The nanobody in this study covered a largely hydrophobic patch on a DUF4936 domain-containing protein from Burkholderiales. The patch lay mostly on helices, with a loop and a strand along its edge.

Target sequence: MPAMRELFIYYHLQSIHAAAAEALVIGFQAQLRQQYPPLIPRLLRRSDIGVDGRQTWMETYSTDPMREPRGVTAELEAAIAAQAAVLVPLLDGPRHTEVFSACVS

Starting nanobody: EVQLVESGGGLVQPGGSLTLSCAASGSVSGIIVMAWYRQAPGKKRELVAGIAINGNTFYMDSVKGRFTISRDNAKNSVYLQMNSLRAEDTAVYYCAAYEYRGRDDIRYWGQGTLVTVSS

A model of the two together, with the target as the first chain:
């Protein structure tokens, strides 16, 4: 099987925007799981917050290998981006998407 | 290129209502989210509310429950219904549009429309 694609998406936001951003991410991740049952979304944040209230968050996306062994396909990646579009005005800077594949070694 | 034109600003009494409109024209097919910002005199421009092409919305706490954002895809327009207006809502309101290009977003701004809430 090809190596499974996983997405690691990180961005920054001010704490004043965090409550709205969290509600949106929880909401669209739940929607994505309903539409794409093999998807395994997570929302993480760095444990440290800057003195100016700047936070760093990470969304990760992988799939159940039994149900979608290809990982997060390009089509699913596009669907995730479309769902997350509403988040963009709440961010301090861009939403950085990094695509990784599992290493065998 | 996207052009945004706001309208609907004016003078209103506290507790009143007003609807702002933002019409988008030009190369609008790439716009994925539109938002309203406002800037009161001597203050930084601040986010108010936003709506994505898929219909998802958000509101900042200061306006939640009082303001409603909506859109009309046929007219490429976004609306901000403002109810229960307060003096603190006095500001120039700006429409913004975001175009997704992979890792970077493009932001377009309108000219602004003034809302004054005063007795």
């Amino acid at each position: 099987m090809p190596a499974m694609r996983e997405l690691f998406i990180y961005y920054h936001l001010q704490s004043i925007h965090a409550a709205a951003a969290e509600a949106l991410v929880i909401g669209f991740q739940a929607q994505l799981r309903q539409q794409y049952p093999p998807l395994i979304p997570r929302l993480l944040r760095r444990s440290d917050i800057g003195v100016d209230g700047r936070q760093t968050w990470m969304e990760t996306y992988s799939t159940d290998p039994m149900r979608e062994p290809r990982g997060v396909t390009a089509e699913l990646e596009a669907a995730i981006a479309a769902q997350a579009a509403v988040l963009v005005p709440l961010l301090d800077g861009p939403r950085h998407t990094e695509v990784f594949s599992a290493c065998v070694s | 290129e996207v052009q945004l034109v706001e309208s609907g600003g004016g003078l209103v009494q506290p507790g009143g209502s007003l609807t702002l409109s933002c019409a988008a024209s030009g190369s609008v097919s790439g716009i994925i989210v539109m938002a309203w910002y406002r800037q009161a005199p001597g203050k930084k421009r601040e986010l108010v509310a936003g709506i994505a092409i898929n219909g998802n919305t958000f509101y900042m706490d200061s306006v939640k429950g009082r303001f409603t954002i909506s859109r009309d895809n046929a007219k490429n327009s976004v609306y901000l219904q403002m109810n229960s207006l307060r003096a603190e809502d006095t500001a120039v309101y700006y429409c913004a549009a975001y175009e997704y290009r992979g890792r970077d977003d493009i932001r377009y701004w309108g000219q602004g429309t003034l809302v004054t809430v005063s007795s």

Every structure and effect on binding described here was a model's prediction, and none was measured. Residues are numbered sequentially along each chain, without an antibody scheme.

At the start, the binder's Val33 and Ala35 in CDR1, Leu47 in the framework, Phe58 in CDR2 and Tyr98 in CDR3 gathered around the target's Pro89. Each variant was built on the working design, the best so far, and compared with it.

## Variant 1: position 98

Isoleucine in place of Tyr98 scored below the working design and was dropped. Like tyrosine, it touched the target's Val88 and Pro89, and the binder's Tyr37 and Asp105 even gained hydrogen bonds to the target's backbone. The contacts did not explain the loss, though a broad ring may cover this spot better than a branched chain.

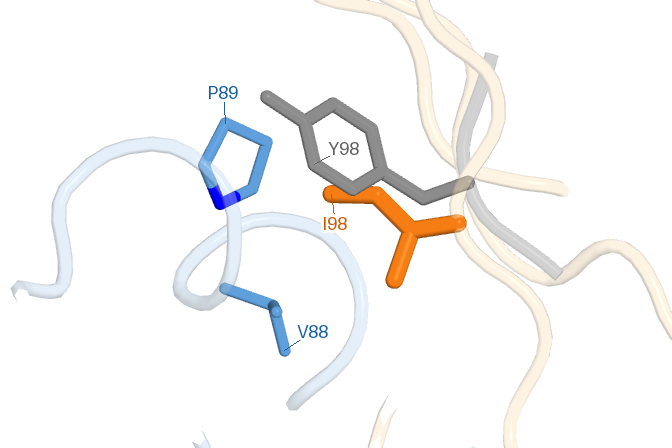
Isoleucine (orange) in place of Tyr98 (gray), beside the target's Val88 and Pro89 (blue). Dashes in these pictures mark polar contacts in a single prediction; the description keeps to bonds found in a majority of the models.

## Variant 2: positions 33, 56 and 58

With proline in place of Val33, histidine in place of Asn56 and aspartate in place of Phe58, the nanobody was far less likely to bind, by the model. It could not be placed reliably on the target. Phe58 had rested against the target's Leu24, Val86, Pro89 and Leu90, where burying a charge would probably be costly, but any of the mutations could have contributed.

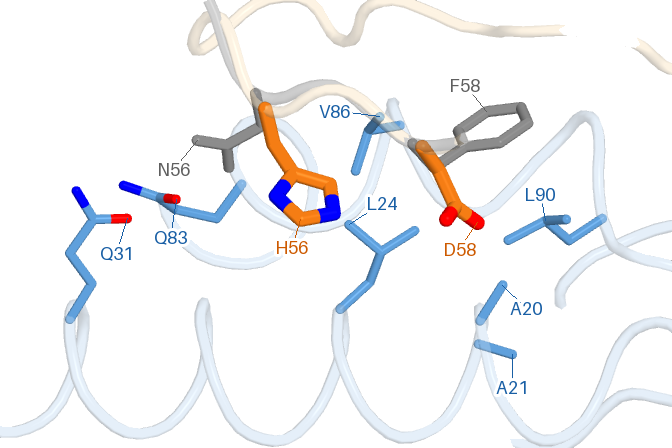
Aspartate at 58 and histidine at 56, overlaid on the earlier pose near the target's Leu24, Gln83, Val86 and Leu90.

## Variant 3: position 52

Glutamine in place of Ala52, in CDR2, underperformed badly in silico. Alanine's methyl group had sat against the target's Ala85 and Val86, whereas the variant had no dependable binding position. A long, polar side chain probably suited this close, nonpolar contact poorly.

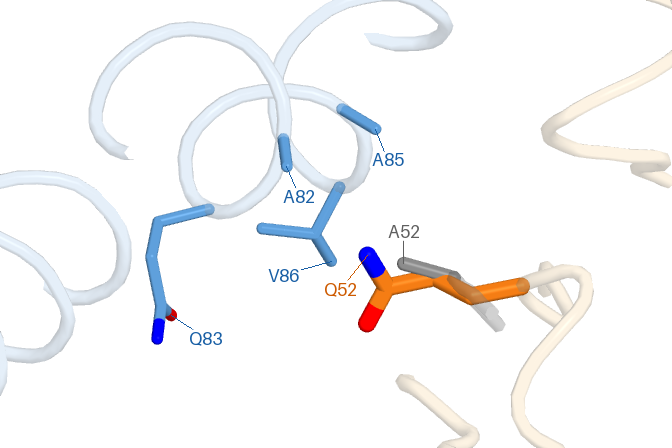
Glutamine in place of Ala52, with the target's Ala82, Gln83, Ala85 and Val86.

## Variant 4: positions 50 and 54

Tryptophan in place of Gly50 and tyrosine in place of Asn54, both in CDR2, together scored far below the working design. Gly50 had made no lasting contact, and Asn54 had only grazed the target's Ala82 and Gln83. With the rings added, the complex became uncertain, perhaps because one or both lacked room.

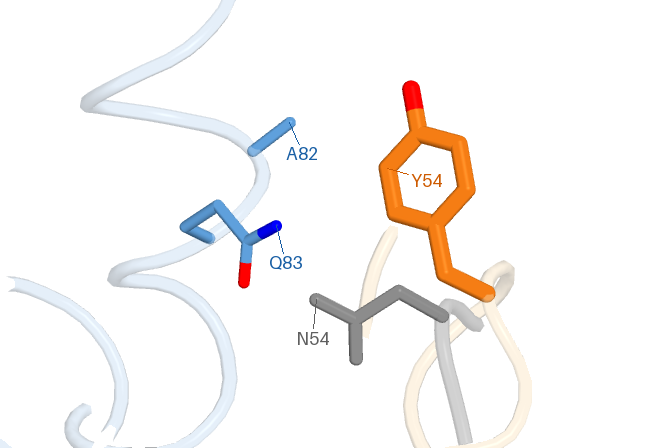
Tyrosine in place of Asn54, near the target's Ala82 and Gln83.

## Variant 5: position 58

Tyrosine in place of Phe58 made binding less likely, by the model. The ring still reached the target's Leu90 but lost Leu24, Val86 and Pro89, and the binder's Met60 left the target's His17. New hydrogen bonds from the binder's Tyr37 and Arg107 to the target's backbone did not make up the difference. The added hydroxyl was probably unwelcome among nonpolar side chains.

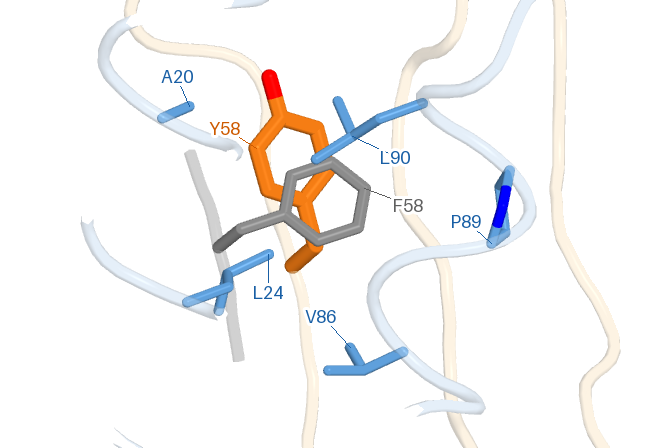
Tyrosine in place of Phe58, with the target's Leu24, Val86, Pro89 and Leu90.

## Variant 6: position 52

A variant with tyrosine in place of Ala52 scored far below the working design. Where alanine had fitted against the target's Ala85 and Val86, the model found no convincing arrangement for tyrosine. As with glutamine, size was a likely obstacle.

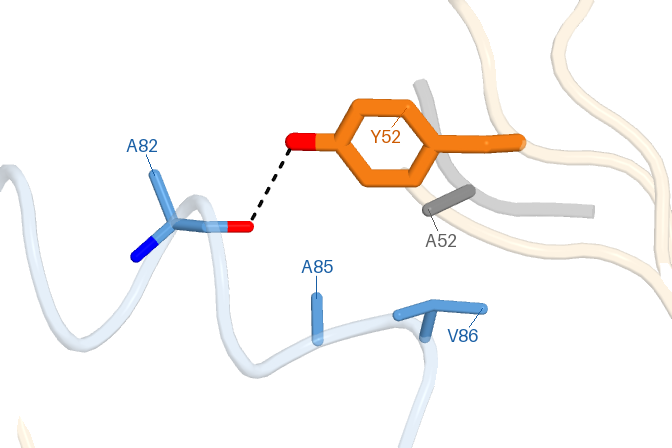
Tyrosine in place of Ala52, beside the target's Ala82, Ala85 and Val86.

## Variant 7: positions 58, 103 and 105

Combining tryptophan in place of Phe58 with tyrosine in place of both Arg103 and Asp105 left the nanobody far less likely to bind, by the model. In CDR3, Arg103 had brushed the target's Pro94, and Asp105 had lain against its Val88. Tryptophan may have overfilled the space phenylalanine occupied, but with several mutations and no trustworthy pose, the cause stayed open.

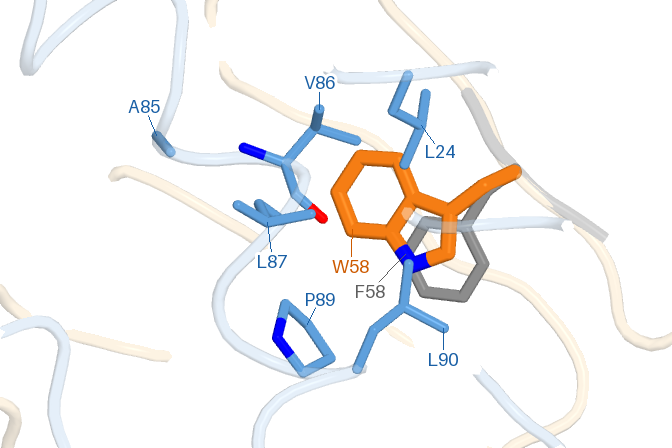
Tryptophan in place of Phe58, overlaid on the earlier pose near the target's Leu24, Val86, Pro89 and Leu90.

## Variant 8: position 52

Isoleucine in place of Ala52 underperformed severely in silico, and its placement on the target was unresolved. Isoleucine is nonpolar, like the target's Ala85 and Val86 that alanine had touched, so the result pointed to bulk more than polarity.

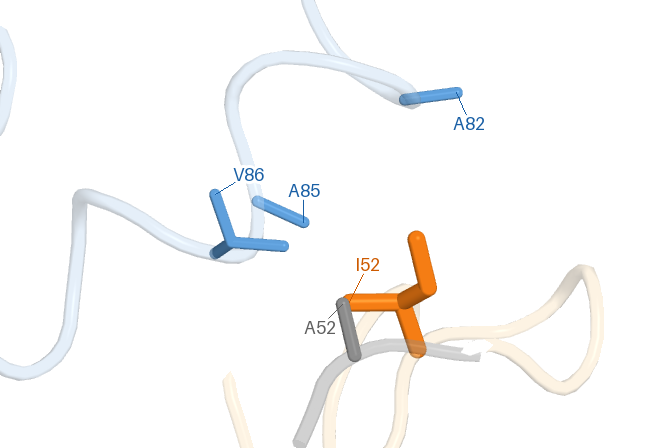
Isoleucine in place of Ala52, with the target's Ala82, Ala85 and Val86.

## Variant 9: positions 35 and 59

Leucine in place of Ala35, paired with phenylalanine in place of Tyr59, scored far below the working design, which was still the starting nanobody. No reliable complex emerged. Ala35 had met the target's Pro89 directly, while Tyr59 in CDR2 had only skimmed its Ala20. Crowding at the proline was plausible, although neither mutation was tried alone.

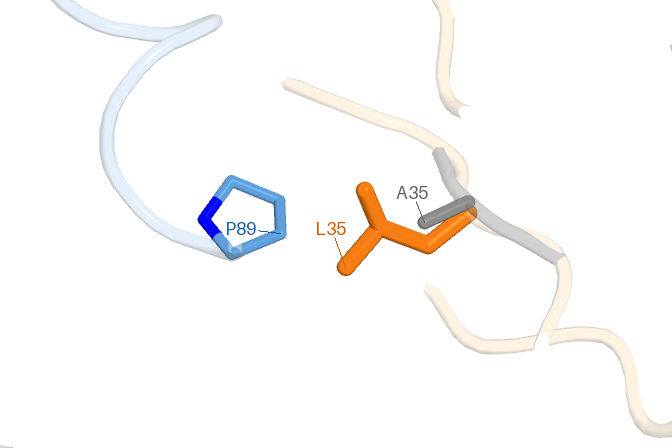
Leucine in place of Ala35, overlaid on the earlier pose beside the target's Pro89.

## Variant 10: positions 32 and 53

With valine in place of Ile32 and alanine in place of Ile53, the variant outperformed the working design in silico and replaced it. In CDR1, valine settled against the target's Ala85, which isoleucine had scarcely reached. Position 53 in CDR2 had no consistent contact before or after, so any effect there was probably indirect. Neither mutation could be credited alone.

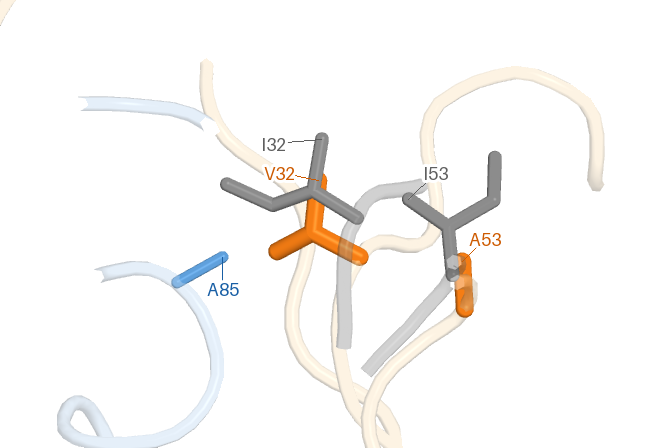
Valine in place of Ile32 and alanine in place of Ile53, with the target's Ala85.

## Variant 11: positions 54 and 58

Histidine in place of Asn54 and glutamate in place of Phe58 made binding far less likely, by the model, and left the pose in doubt. Asn54 had been at the fringe, near the target's Ala82 and Gln83, while Phe58 had covered the hydrophobic patch. That made the charged glutamate the stronger suspect, though an unproven one.

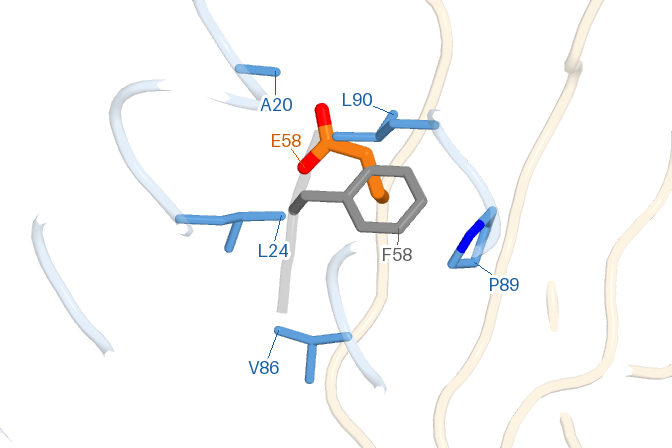
Glutamate in place of Phe58, with the target's Leu24, Val86, Pro89 and Leu90.

## Variant 12: positions 56, 98 and 100

Tyrosine in place of Asn56, leucine in place of Tyr98 and alanine in place of Tyr100 together scored far below the working design. Asn56 had touched the target's Val86, Tyr98 its Val88 and Pro89, and Tyr100 its Ala85 and Val88. The model could no longer position the binder with confidence. Lost aromatic cover from CDR3, added bulk in CDR2 or both may have been responsible.

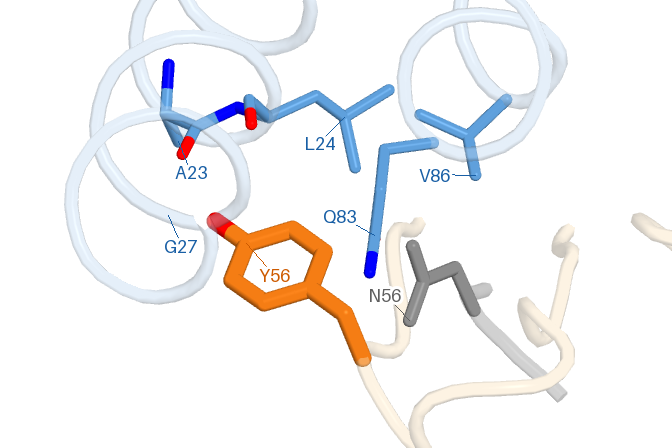
Tyrosine in place of Asn56, near the target's Leu24, Gln83 and Val86.

## Variant 13: position 105

Leucine in place of Asp105 scored above the working design and was carried forward. Both side chains contacted the target's Val88, but leucine offered it hydrocarbon instead of a charged group that prefers water, which probably explained the gain. The binder's Val33 also reached that valine, and its Ala52 renewed contact with the target's Ala85.

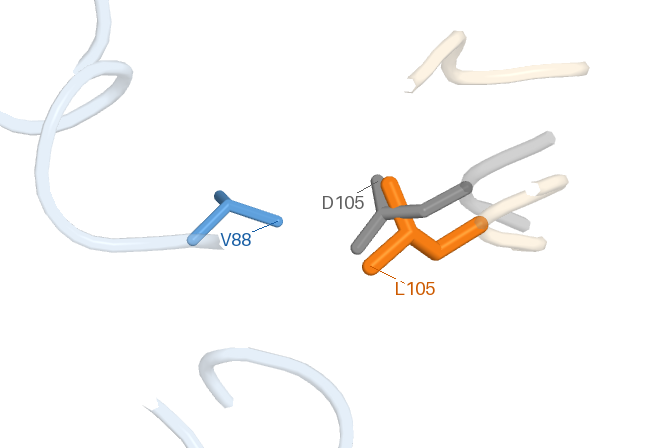
Leucine in place of Asp105, beside the target's Val88.

## Variant 14: positions 32, 58 and 98

Isoleucine in place of Val32, leucine in place of Phe58 and tryptophan in place of Tyr98 made the nanobody more likely to bind, by the model. All three were kept. The restored Ile32 leaned on the target's Ala85, which valine by then hardly touched. Leu58 held the target's Leu24, Pro89 and Leu90 but gave up Val86, and Trp98 set a broader ring against the target's Val88 and Pro89. The binder's Asn56 gained a hydrogen bond to the backbone of the target's Gln83, while its Met60 lost the target's His17. Each mutation's share of the gain was unknown.

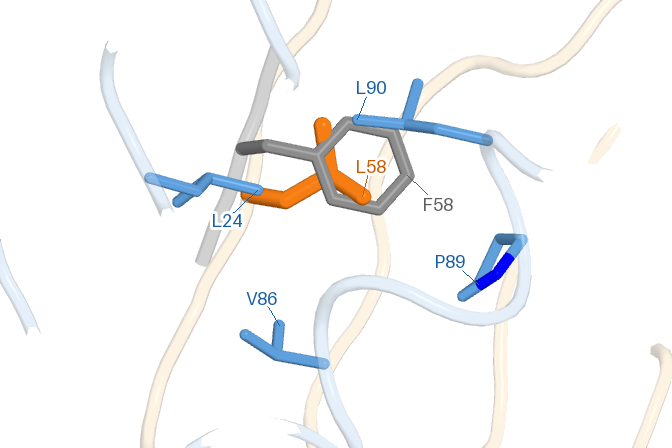
Leucine in place of Phe58, with the target's Leu24, Val86, Pro89 and Leu90.

## Variant 15: position 58

Threonine in place of Leu58 underperformed by a wide margin in silico. It touched the target's Val86 but lost Leu24, Pro89 and Leu90, and was probably too short and polar to span them. The binder also lost Asn56's hydrogen bond to the target's Gln83 backbone and Arg103's salt bridge with the target's Glu98.

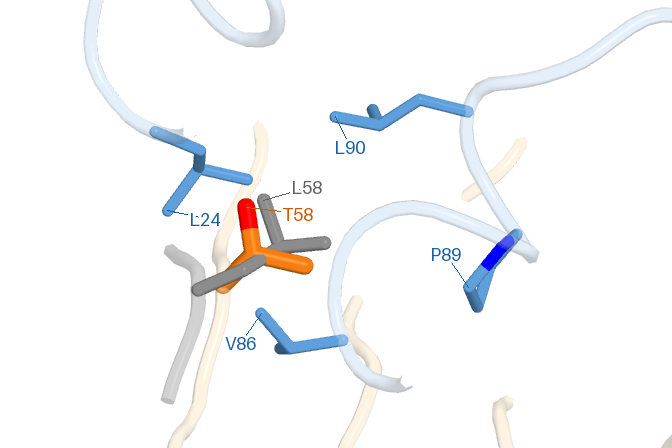
Threonine in place of Leu58, with the target's Leu24, Val86, Pro89 and Leu90.

## Variant 16: position 56

On its own, tyrosine in place of Asn56 scored far below the working design. It stayed against the target's Val86 and hydrogen-bonded to its Gln31 and Gln83, but lost asparagine's bond to the Gln83 backbone. In CDR3, Tyr100 parted from the target's Pro94 and Arg95, and Arg103 from its Glu98. The larger residue may have won local contacts by shifting the whole binder.

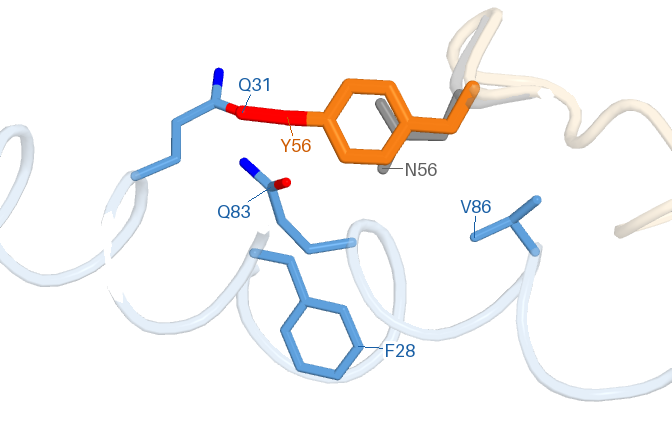
Tyrosine in place of Asn56, with the target's Phe28, Gln31, Gln83 and Val86.

## Variant 17: position 52

Isoleucine in place of Ala52, now on the updated working design, made binding far less likely, by the model. It kept contact with the target's Ala85 and Val86, but the binder's Asn54 and Asn56 lost their hydrogen bonds to the target's backbone, suggesting that it wedged CDR2 away from the helix. The binder's Arg103 gained a salt bridge with the target's Glu77 but also approached the like charge of the target's Arg5.

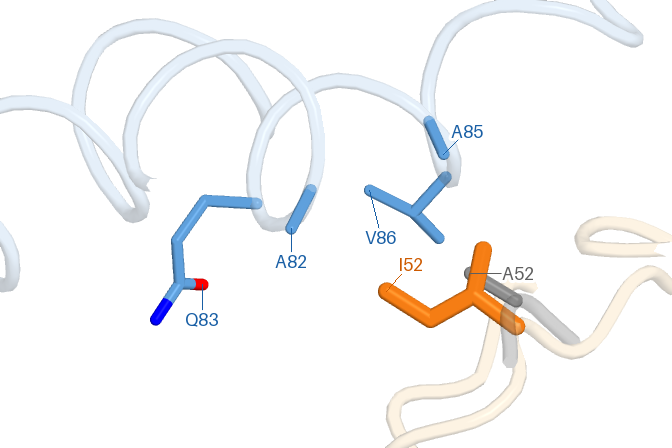
Isoleucine in place of Ala52, with the target's Ala82, Gln83, Ala85 and Val86.

## The final design

Variant 14 was the best overall and scored far above the start. It carried alanine in place of Ile53, leucine in place of Phe58, tryptophan in place of Tyr98 and leucine in place of Asp105, and its interface was predicted with confidence.

Final nanobody: EVQLVESGGGLVQPGGSLTLSCAASGSVSGIIVMAWYRQAPGKKRELVAGIAANGNTLYMDSVKGRFTISRDNAKNSVYLQMNSLRAEDTAVYYCAAWEYRGRDLIRYWGQGTLVTVSS

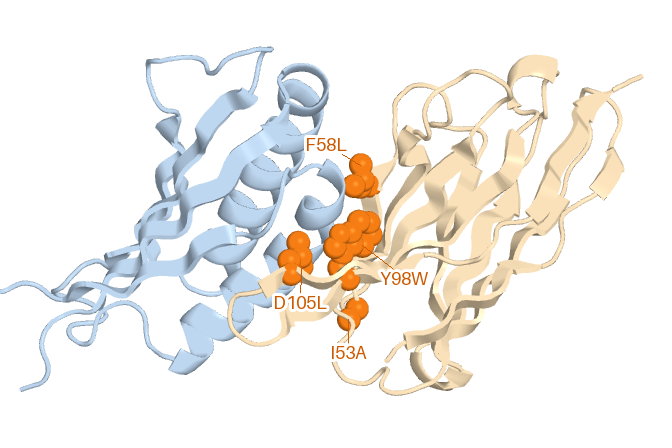
The final complex, with the target in pale blue, the binder in pale orange and the side chains that differ from the start as orange spheres.

## What this target wanted from a binder

The predictions favored a fitted, nonpolar cover over the target's Val88, Pro89 and Leu90, supplied by the binder's Val33, Ala35, Leu47, Leu58, Trp98 and Leu105. Position 58 did best with leucine or phenylalanine, and position 98 with an aromatic ring. Leucine at 105 was the only gain traced to a single mutation.

Polar contacts bordered this core. The binder's Asn54, Asn56 and Tyr100 hydrogen-bonded to the target's backbone at Ala82, Gln83 and Arg95, respectively, and its Arg103 paired with the target's Glu98. Near the helix, the model preferred a small alanine at 52 and a compact asparagine at 56.

The predictions argued against larger residues at 52, tyrosine at 56, hydroxyl-bearing side chains at 58 and isoleucine at 98. Acids or tryptophan at 58 and added bulk at 35, 50 or 54 also looked unfavorable, though these were seen only alongside other mutations.